# A minibinder on the helical face of an anti-sigma factor antagonist

The surface covered in this example is a largely helical face of an anti-sigma factor antagonist from Halanaerobiales. It combines a patch of hydrophobic side chains with small serine and glycine residues and several lysines. A 65-residue minibinder meets it with its first and third helices and adjoining loops.

Target sequence: MINEPLKISLEANKAVIKFEGEVNFENSNQLKEKVKAELITNEEVDVLIIDLAQVSYLDSSGVGLLLSLFKFMQKRDGSLKVVNPNAKLKRVFDVTKMREIIPVFTDLDKALAES

Starting binder: MKFTLEDIAELFVKQFVQSDEDDEEKKEKFEELLKYAEEQVKKNGNEEDREALEALYNMFKAFFN

Structure prediction before any mutation:
Amino acid sequence: MINEPLKISLEANKAVIKFEGEVNFENSNQLKEKVKAELITNEEVDVLIIDLAQVSYLDSSGVGLLLSLFKFMQKRDGSLKVVNPNAKLKRVFDVTKMREIIPVFTDLDKALAES
Amino acid sequence: MKFTLEDIAELFVKQFVQSDEDDEEKKEKFEELLKYAEEQVKKNGNEEDREALEALYNMFKAFFN
């Protein structure tokens, strides 16, 4: 759940952060701040991967969160990737045009291999 | 409405999110565009238009918050 500590895996210049449950208006800001706090303390990270495999719901507030993280990474010359959305989340990404700028993968290994 | 809410979403993503420049003036103009769109949806919009507008507002707020 969002009230739990962030699940983060760090390898060299890459961070994988796993979101769980729902990402909505009530929790998107807290989640954003938790992610940014991890990135601030881990300056070597220039590839951020958000893993949505355990996310059952994500709405436009969640897209706004992801776009904010994209811009944060852009400002430090890094990148943001998203992996493992379910079909419902993919539809939200299409409607909001998020996929125009944030790469979405169905396989974590592919996201880790790509730049 | 003369432009779609999809057009507004695309504009937001491509103009605001990808730009590195200071966006305060752009943010204000985008807020004006959202208020205009809200007025048009209230006058001429259906339930689908209202839901799309709410989603757009929520995305905008979450991005800038």

All structures and binding outcomes here come from computation, and none has been measured. Each design is made from, and compared with, the best one so far, called the parent sequence.

## The lysine rim and the binder's loops

The first design, p.Phe16Tyr/p.Ala62Asp/p.Asn65Val, comes out far behind in the prediction. In the parent, binder Phe16 makes a backbone hydrogen bond to target Lys71, and binder Ala62 and Asn65 do likewise with target Lys32. The alanine also rests against target Ser61 and Gly64. The variant cannot be placed reliably on the target. Forcing a carboxylate into the alanine's close fit may be costly, but the three effects cannot be separated.

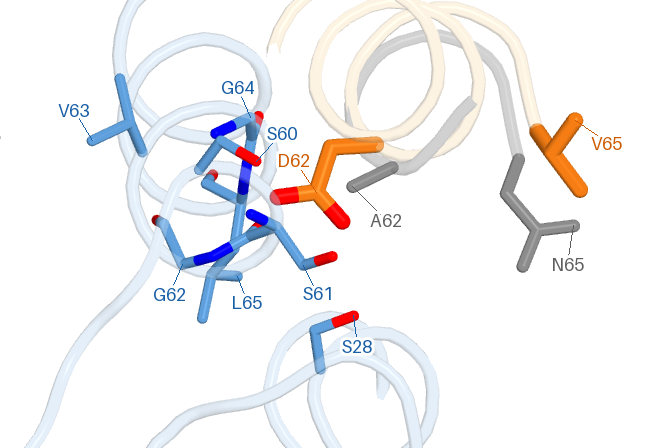
Substitutions p.Ala62Asp/p.Asn65Val are laid onto the parent's pose, with old side chains gray, new ones orange and target residues, including Ser28, Ser61 and Gly64, blue. Each close-up shows one of several predicted models, with close polar atoms joined by dashes; the discussion ignores those that don't recur across predictions.

Combining p.Glu10Phe/p.Gln18Tyr/p.Asn58Tyr is expected to reduce affinity greatly. Binder Gln18 originally lies against target Ile101 and makes a backbone hydrogen bond to target Gln74, while binder Glu10 and Asn58 only graze the surface. With three aromatic rings in their place, no dependable binding geometry emerges. Excess bulk is a plausible cause, though no single ring can be blamed.

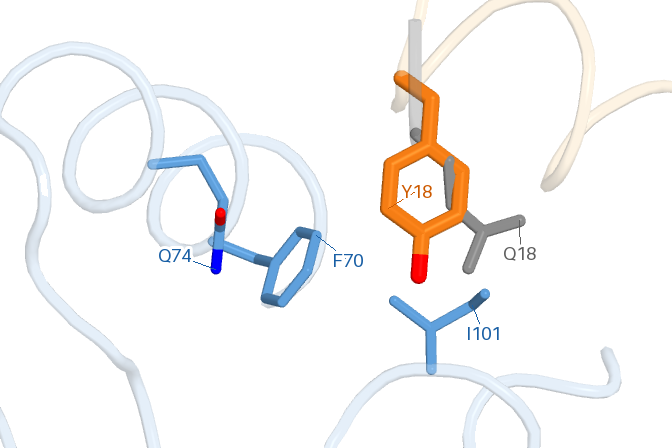
Substitution p.Gln18Tyr is shown with target Phe70, Gln74 and Ile101.

On its own, p.Asp23Met is inferior by the score. The binder's loop aspartate forms a salt bridge with target Lys71, which neutral methionine cannot do, and the variant's placement is uncertain. Charge pairing at this rim seems to contribute.

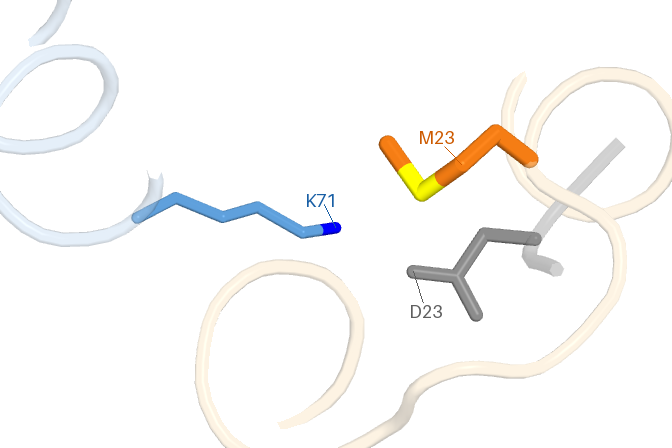
Substitution p.Asp23Met appears beside target Lys71.

## The patch around target Leu67

Substitution p.Phe63Leu is expected to hurt badly. From the binder's third helix, Phe63 spreads across target Gly64, Leu67, Ser68 and Lys71. Glycine leaves room on a helix surface for a flat ring to lie close. Leucine is also hydrophobic, but smaller and branched, and it yields no convincing complex. Shape therefore appears to matter here.

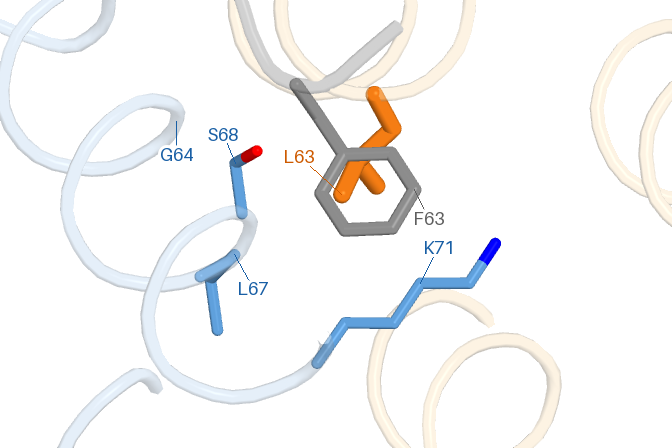
Substitution p.Phe63Leu is drawn against target Gly64, Leu67, Ser68 and Lys71.

With p.Phe12Glu, the design is far inferior by the score. Binder Phe12, in the first helix, only brushes target Leu67, so its contacts do little to explain why the variant lacks a settled position. A charge may be unwelcome beside this patch, or the ring may support the binder's own fold.

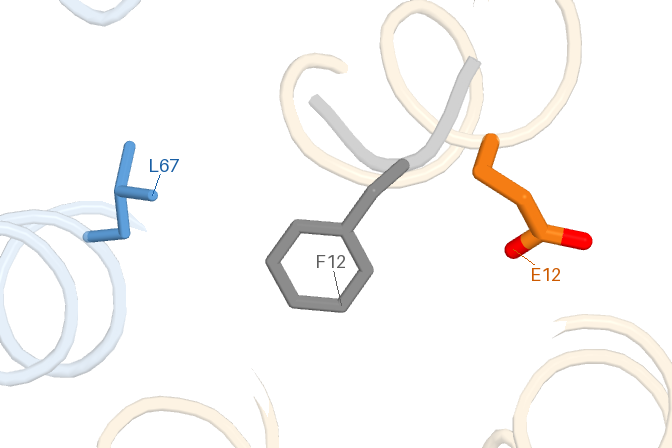
Substitution p.Phe12Glu is overlaid on the parent's pose near target Leu67.

The prediction puts p.Ala62Leu/p.Phe63Asp/p.Asn65Asp far behind. These substitutions enlarge the alanine that fits against target Ser61 and Gly64, replace the ring covering target Leu67 with a charge, and add another acid near target Lys32. No reliable arrangement results. Given p.Phe63Leu, losing the ring could be enough, although this design does not isolate it.

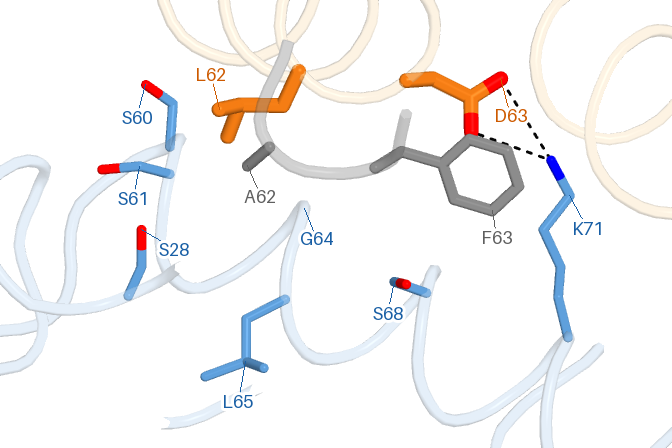
Substitutions p.Ala62Leu/p.Phe63Asp are shown among target residues including Ser61, Gly64, Ser68 and Lys71.

Substitution p.Val13Tyr is expected to enhance affinity. In the binder's first helix, valine touches target Lys97 and Ile101. Tyrosine keeps the Ile101 contact, reaches target Leu67 and hydrogen-bonds to the backbone of target Thr96, suggesting that a longer side chain fills this site better. Elsewhere, binder Asp22 gains salt bridges to target Lys71 and Lys75, while binder Glu6, Lys14 and Val17 lose their packing against target Lys97, Glu100 and Ile101, respectively. This design becomes the parent sequence.

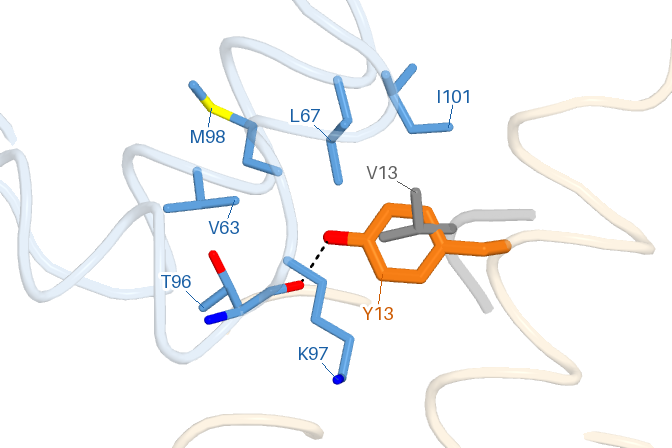
Substitution p.Val13Tyr is surrounded by target Val63, Leu67, Thr96, Lys97, Met98 and Ile101.

## The third helix opposite target Ser60

Made on the new parent, p.Met59Phe comes out far behind in the prediction. Binder Met59 nestles among target Ser60, Val63, Leu67 and Thr96. Phenylalanine gives no trustworthy placement, perhaps because a rigid ring cannot follow a contour that flexible methionine can.

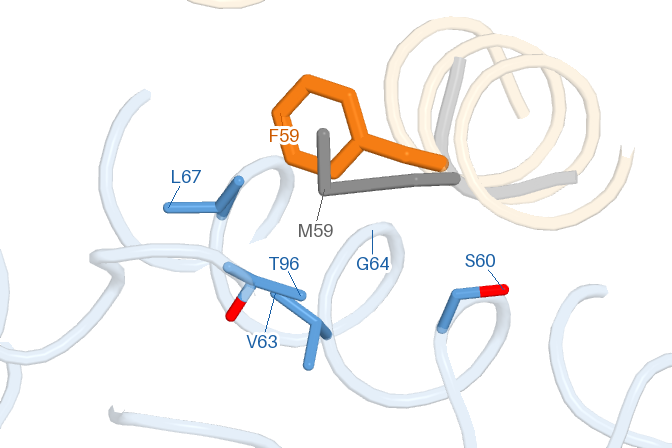
Substitution p.Met59Phe is laid onto the parent's pose with target Ser60, Val63, Gly64, Leu67 and Thr96.

Next door, p.Asn58Gln is expected to reduce affinity sharply. Binder Asn58 has only glancing contact with target Ser60 and Ser61, yet one added methylene leaves the binding geometry unresolved. Space may be tight, but such light contacts do not explain so large an effect.

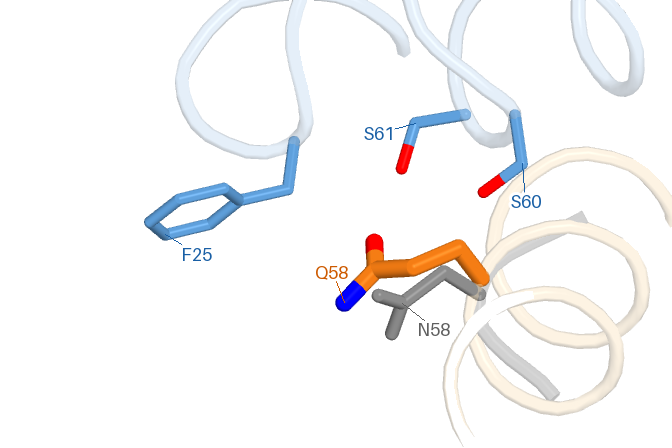
Substitution p.Asn58Gln is superimposed on the parent's pose near target Phe25, Ser60 and Ser61.

The p.Met59Ile design is much inferior by the score. Isoleucine still meets target Ser60, Val63 and Thr96, but loses methionine's contact with target Leu67. Binder Phe63 also comes away from target Gly64. A new hydrogen bond from binder Asn58 to target Ser60 and restored packing of binder Glu6 against target Lys97 do not compensate. The shorter, β-branched side chain probably fits the site less well.

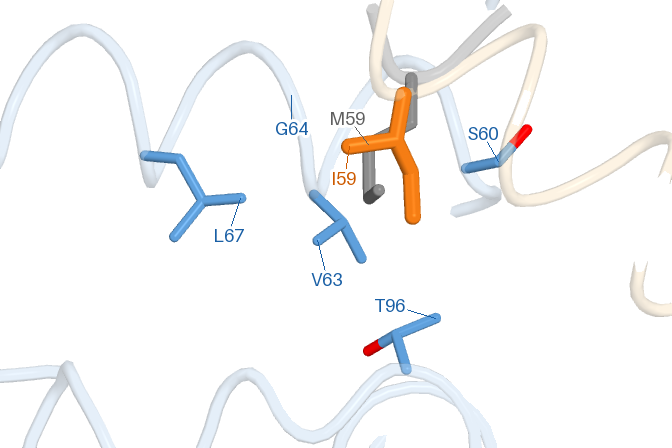
Substitution p.Met59Ile faces target Ser60, Val63, Gly64, Leu67 and Thr96.

## Aromatic positions along the binder's helices

With p.Tyr13Leu, the design comes out about level in the prediction. Leucine retains the contacts with target Leu67 and Ile101 and adds target Lys97, but cannot hydrogen-bond to the backbone of target Thr96. Binder Glu6 again leans on target Lys97, while binder Glu10 approaches the like-charged target Glu100. The tie suggests that hydrophobic reach toward Leu67 matters more than the hydroxyl. The parent sequence keeps tyrosine.

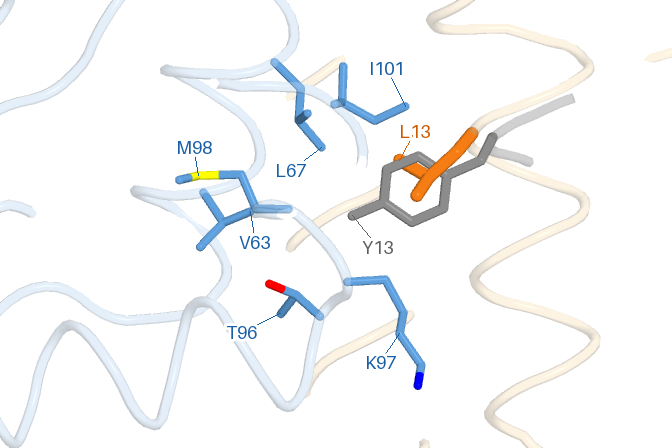
Substitution p.Tyr13Leu is shown with target residues including Leu67, Thr96, Lys97 and Ile101.

Substitution p.Phe16Val is expected to hurt considerably. Binder Phe16 engages target Lys71 through a backbone hydrogen bond, which valine could in principle keep, yet the variant has no well-defined position. The contacts leave this unexplained. Lost packing within the binder, or valine's weaker preference for helices, may be responsible.

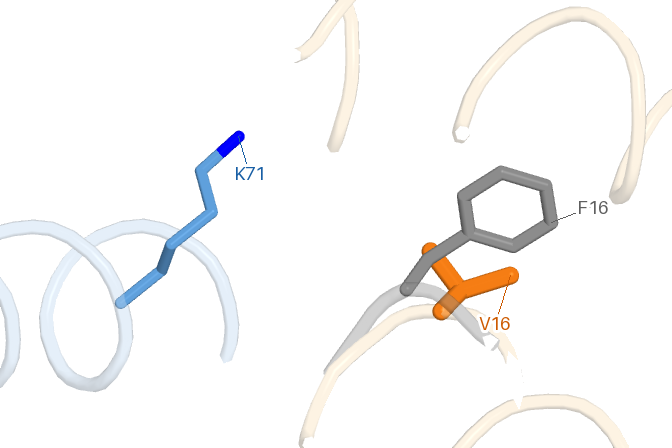
Substitution p.Phe16Val is drawn next to target Lys71.

Near the binder's C terminus, p.Phe64Asp falls far behind in the prediction. The original ring merely skims target Lys32. Although aspartate could pair with a lysine, no credible complex forms in the model. As with binder Phe12 and Phe16, the ring's value may lie in holding the binder together.

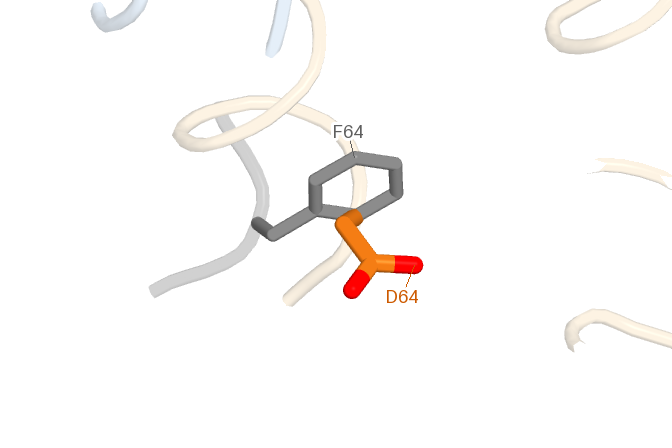
Substitution p.Phe64Asp is shown with no target residue near enough to draw.

## From target Lys71 across to Val95, Thr96 and Lys97

Together, p.Ser19Gly/p.Ala55Met/p.Asn58Gly come out ahead in the prediction. Binder Met55 keeps alanine's backbone hydrogen bond to target Ser60 and adds packing against target Ser60, Val95 and Thr96. Binder Gly19 preserves the backbone hydrogen bond to target Lys71, and binder Gly58 still only grazes target Ser60 and Ser61.

The rim also rearranges. Binder Val17 takes over from Phe16 in bonding to target Lys71 and regains contact with target Ile101. Binder Glu21 pairs with target Lys75, while binder Asp22 loses its bridge to target Lys71. The methionine's added packing is an attractive explanation, but the glycines might also ease crowding or loop strain, and none is tested alone. All three pass into the parent sequence.

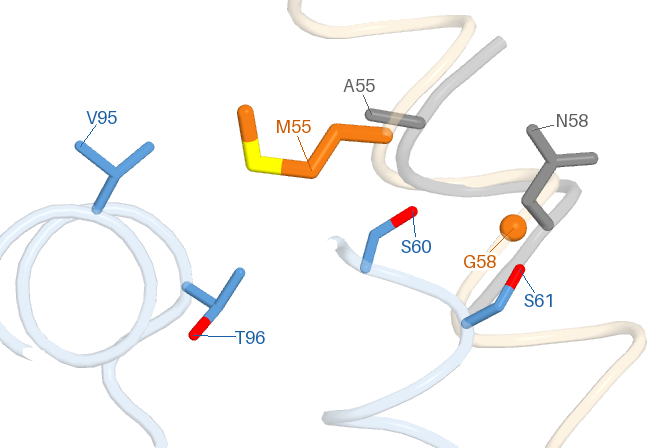
Substitutions p.Ala55Met/p.Asn58Gly appear with target Ser60, Ser61, Val95 and Thr96.

In this background, p.Met59Leu is expected to reduce affinity substantially. Binder Met59 now contacts target Ser60, Val63 and Thr96, whereas the leucine variant cannot be positioned with confidence. The two residues are similar in size and hydrophobicity, so the likely requirement is a slender, unbranched chain. That would also account for the phenylalanine and isoleucine results.

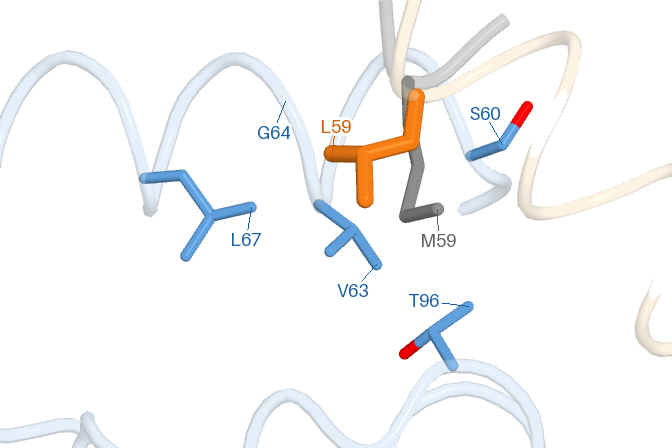
Substitution p.Met59Leu is set against target Ser60, Val63, Gly64, Leu67 and Thr96.

In the binder's first helix, p.Ala9Arg is superior by the score. Alanine has no lasting contact with the target, while arginine lies along target Thr96 and Lys97. Because arginine and lysine are both positive, the benefit probably comes from the long side chain's packing. The design advances despite losing the salt bridge from binder Glu6 to target Lys97 and the contact of binder Phe63 with target Gly64, and the substitution is kept.

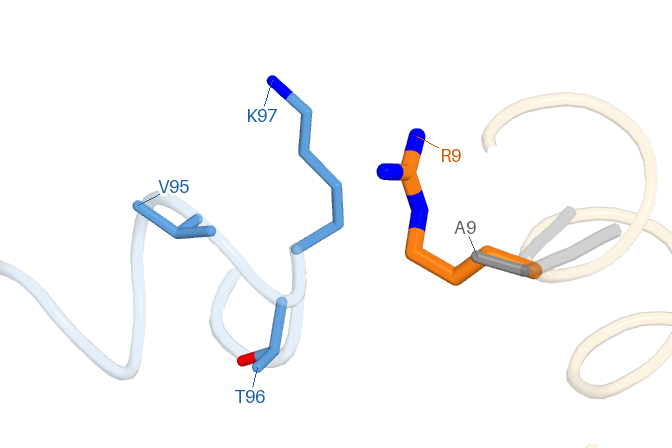
Substitution p.Ala9Arg is shown alongside target Val95, Thr96 and Lys97.

## The interface as a whole

The best design carries p.Ala9Arg/p.Val13Tyr/p.Ser19Gly/p.Ala55Met/p.Asn58Gly. It comes out far ahead of the starting binder in the prediction, and its interface is modelled with confidence.

Final binder: MKFTLEDIRELFYKQFVQGDEDDEEKKEKFEELLKYAEEQVKKNGNEEDREALEMLYGMFKAFFN

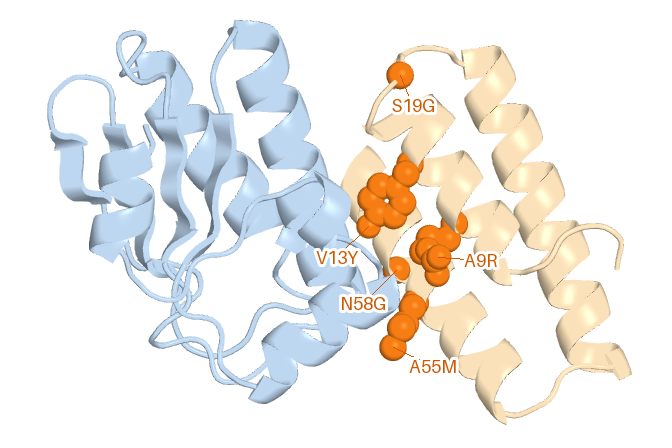
The final complex shows the target in pale blue and the binder in pale orange, with side chains that differ from the start as orange spheres.

The predictions favor a closely fitted hydrophobic center. Binder position 59 needs flexible methionine against target Ser60, Val63 and Thr96, and binder position 63 prefers phenylalanine over target Leu67, Ser68 and Lys71. Binder position 13 accepts either tyrosine or leucine to span target Leu67 and Ile101, while binder Val17 covers target Leu67 and Phe70.

Around that center, they favor arginine at binder position 9, reaching target Thr96 and Lys97, and an acidic loop facing target Lys71 and Lys75. Methionine at binder position 55 and glycines at 19 and 58 are supported only as a set. Keeping binder Ala62 small looks prudent, although it is changed only in combinations.

The changes to avoid, on these predictions, are branched or aromatic side chains at binder position 59, a longer side chain at 58, and loss of the acid at 23. The same goes for replacing the binder's phenylalanines, even those at 12, 16 and 64, whose rings make little contact with the target.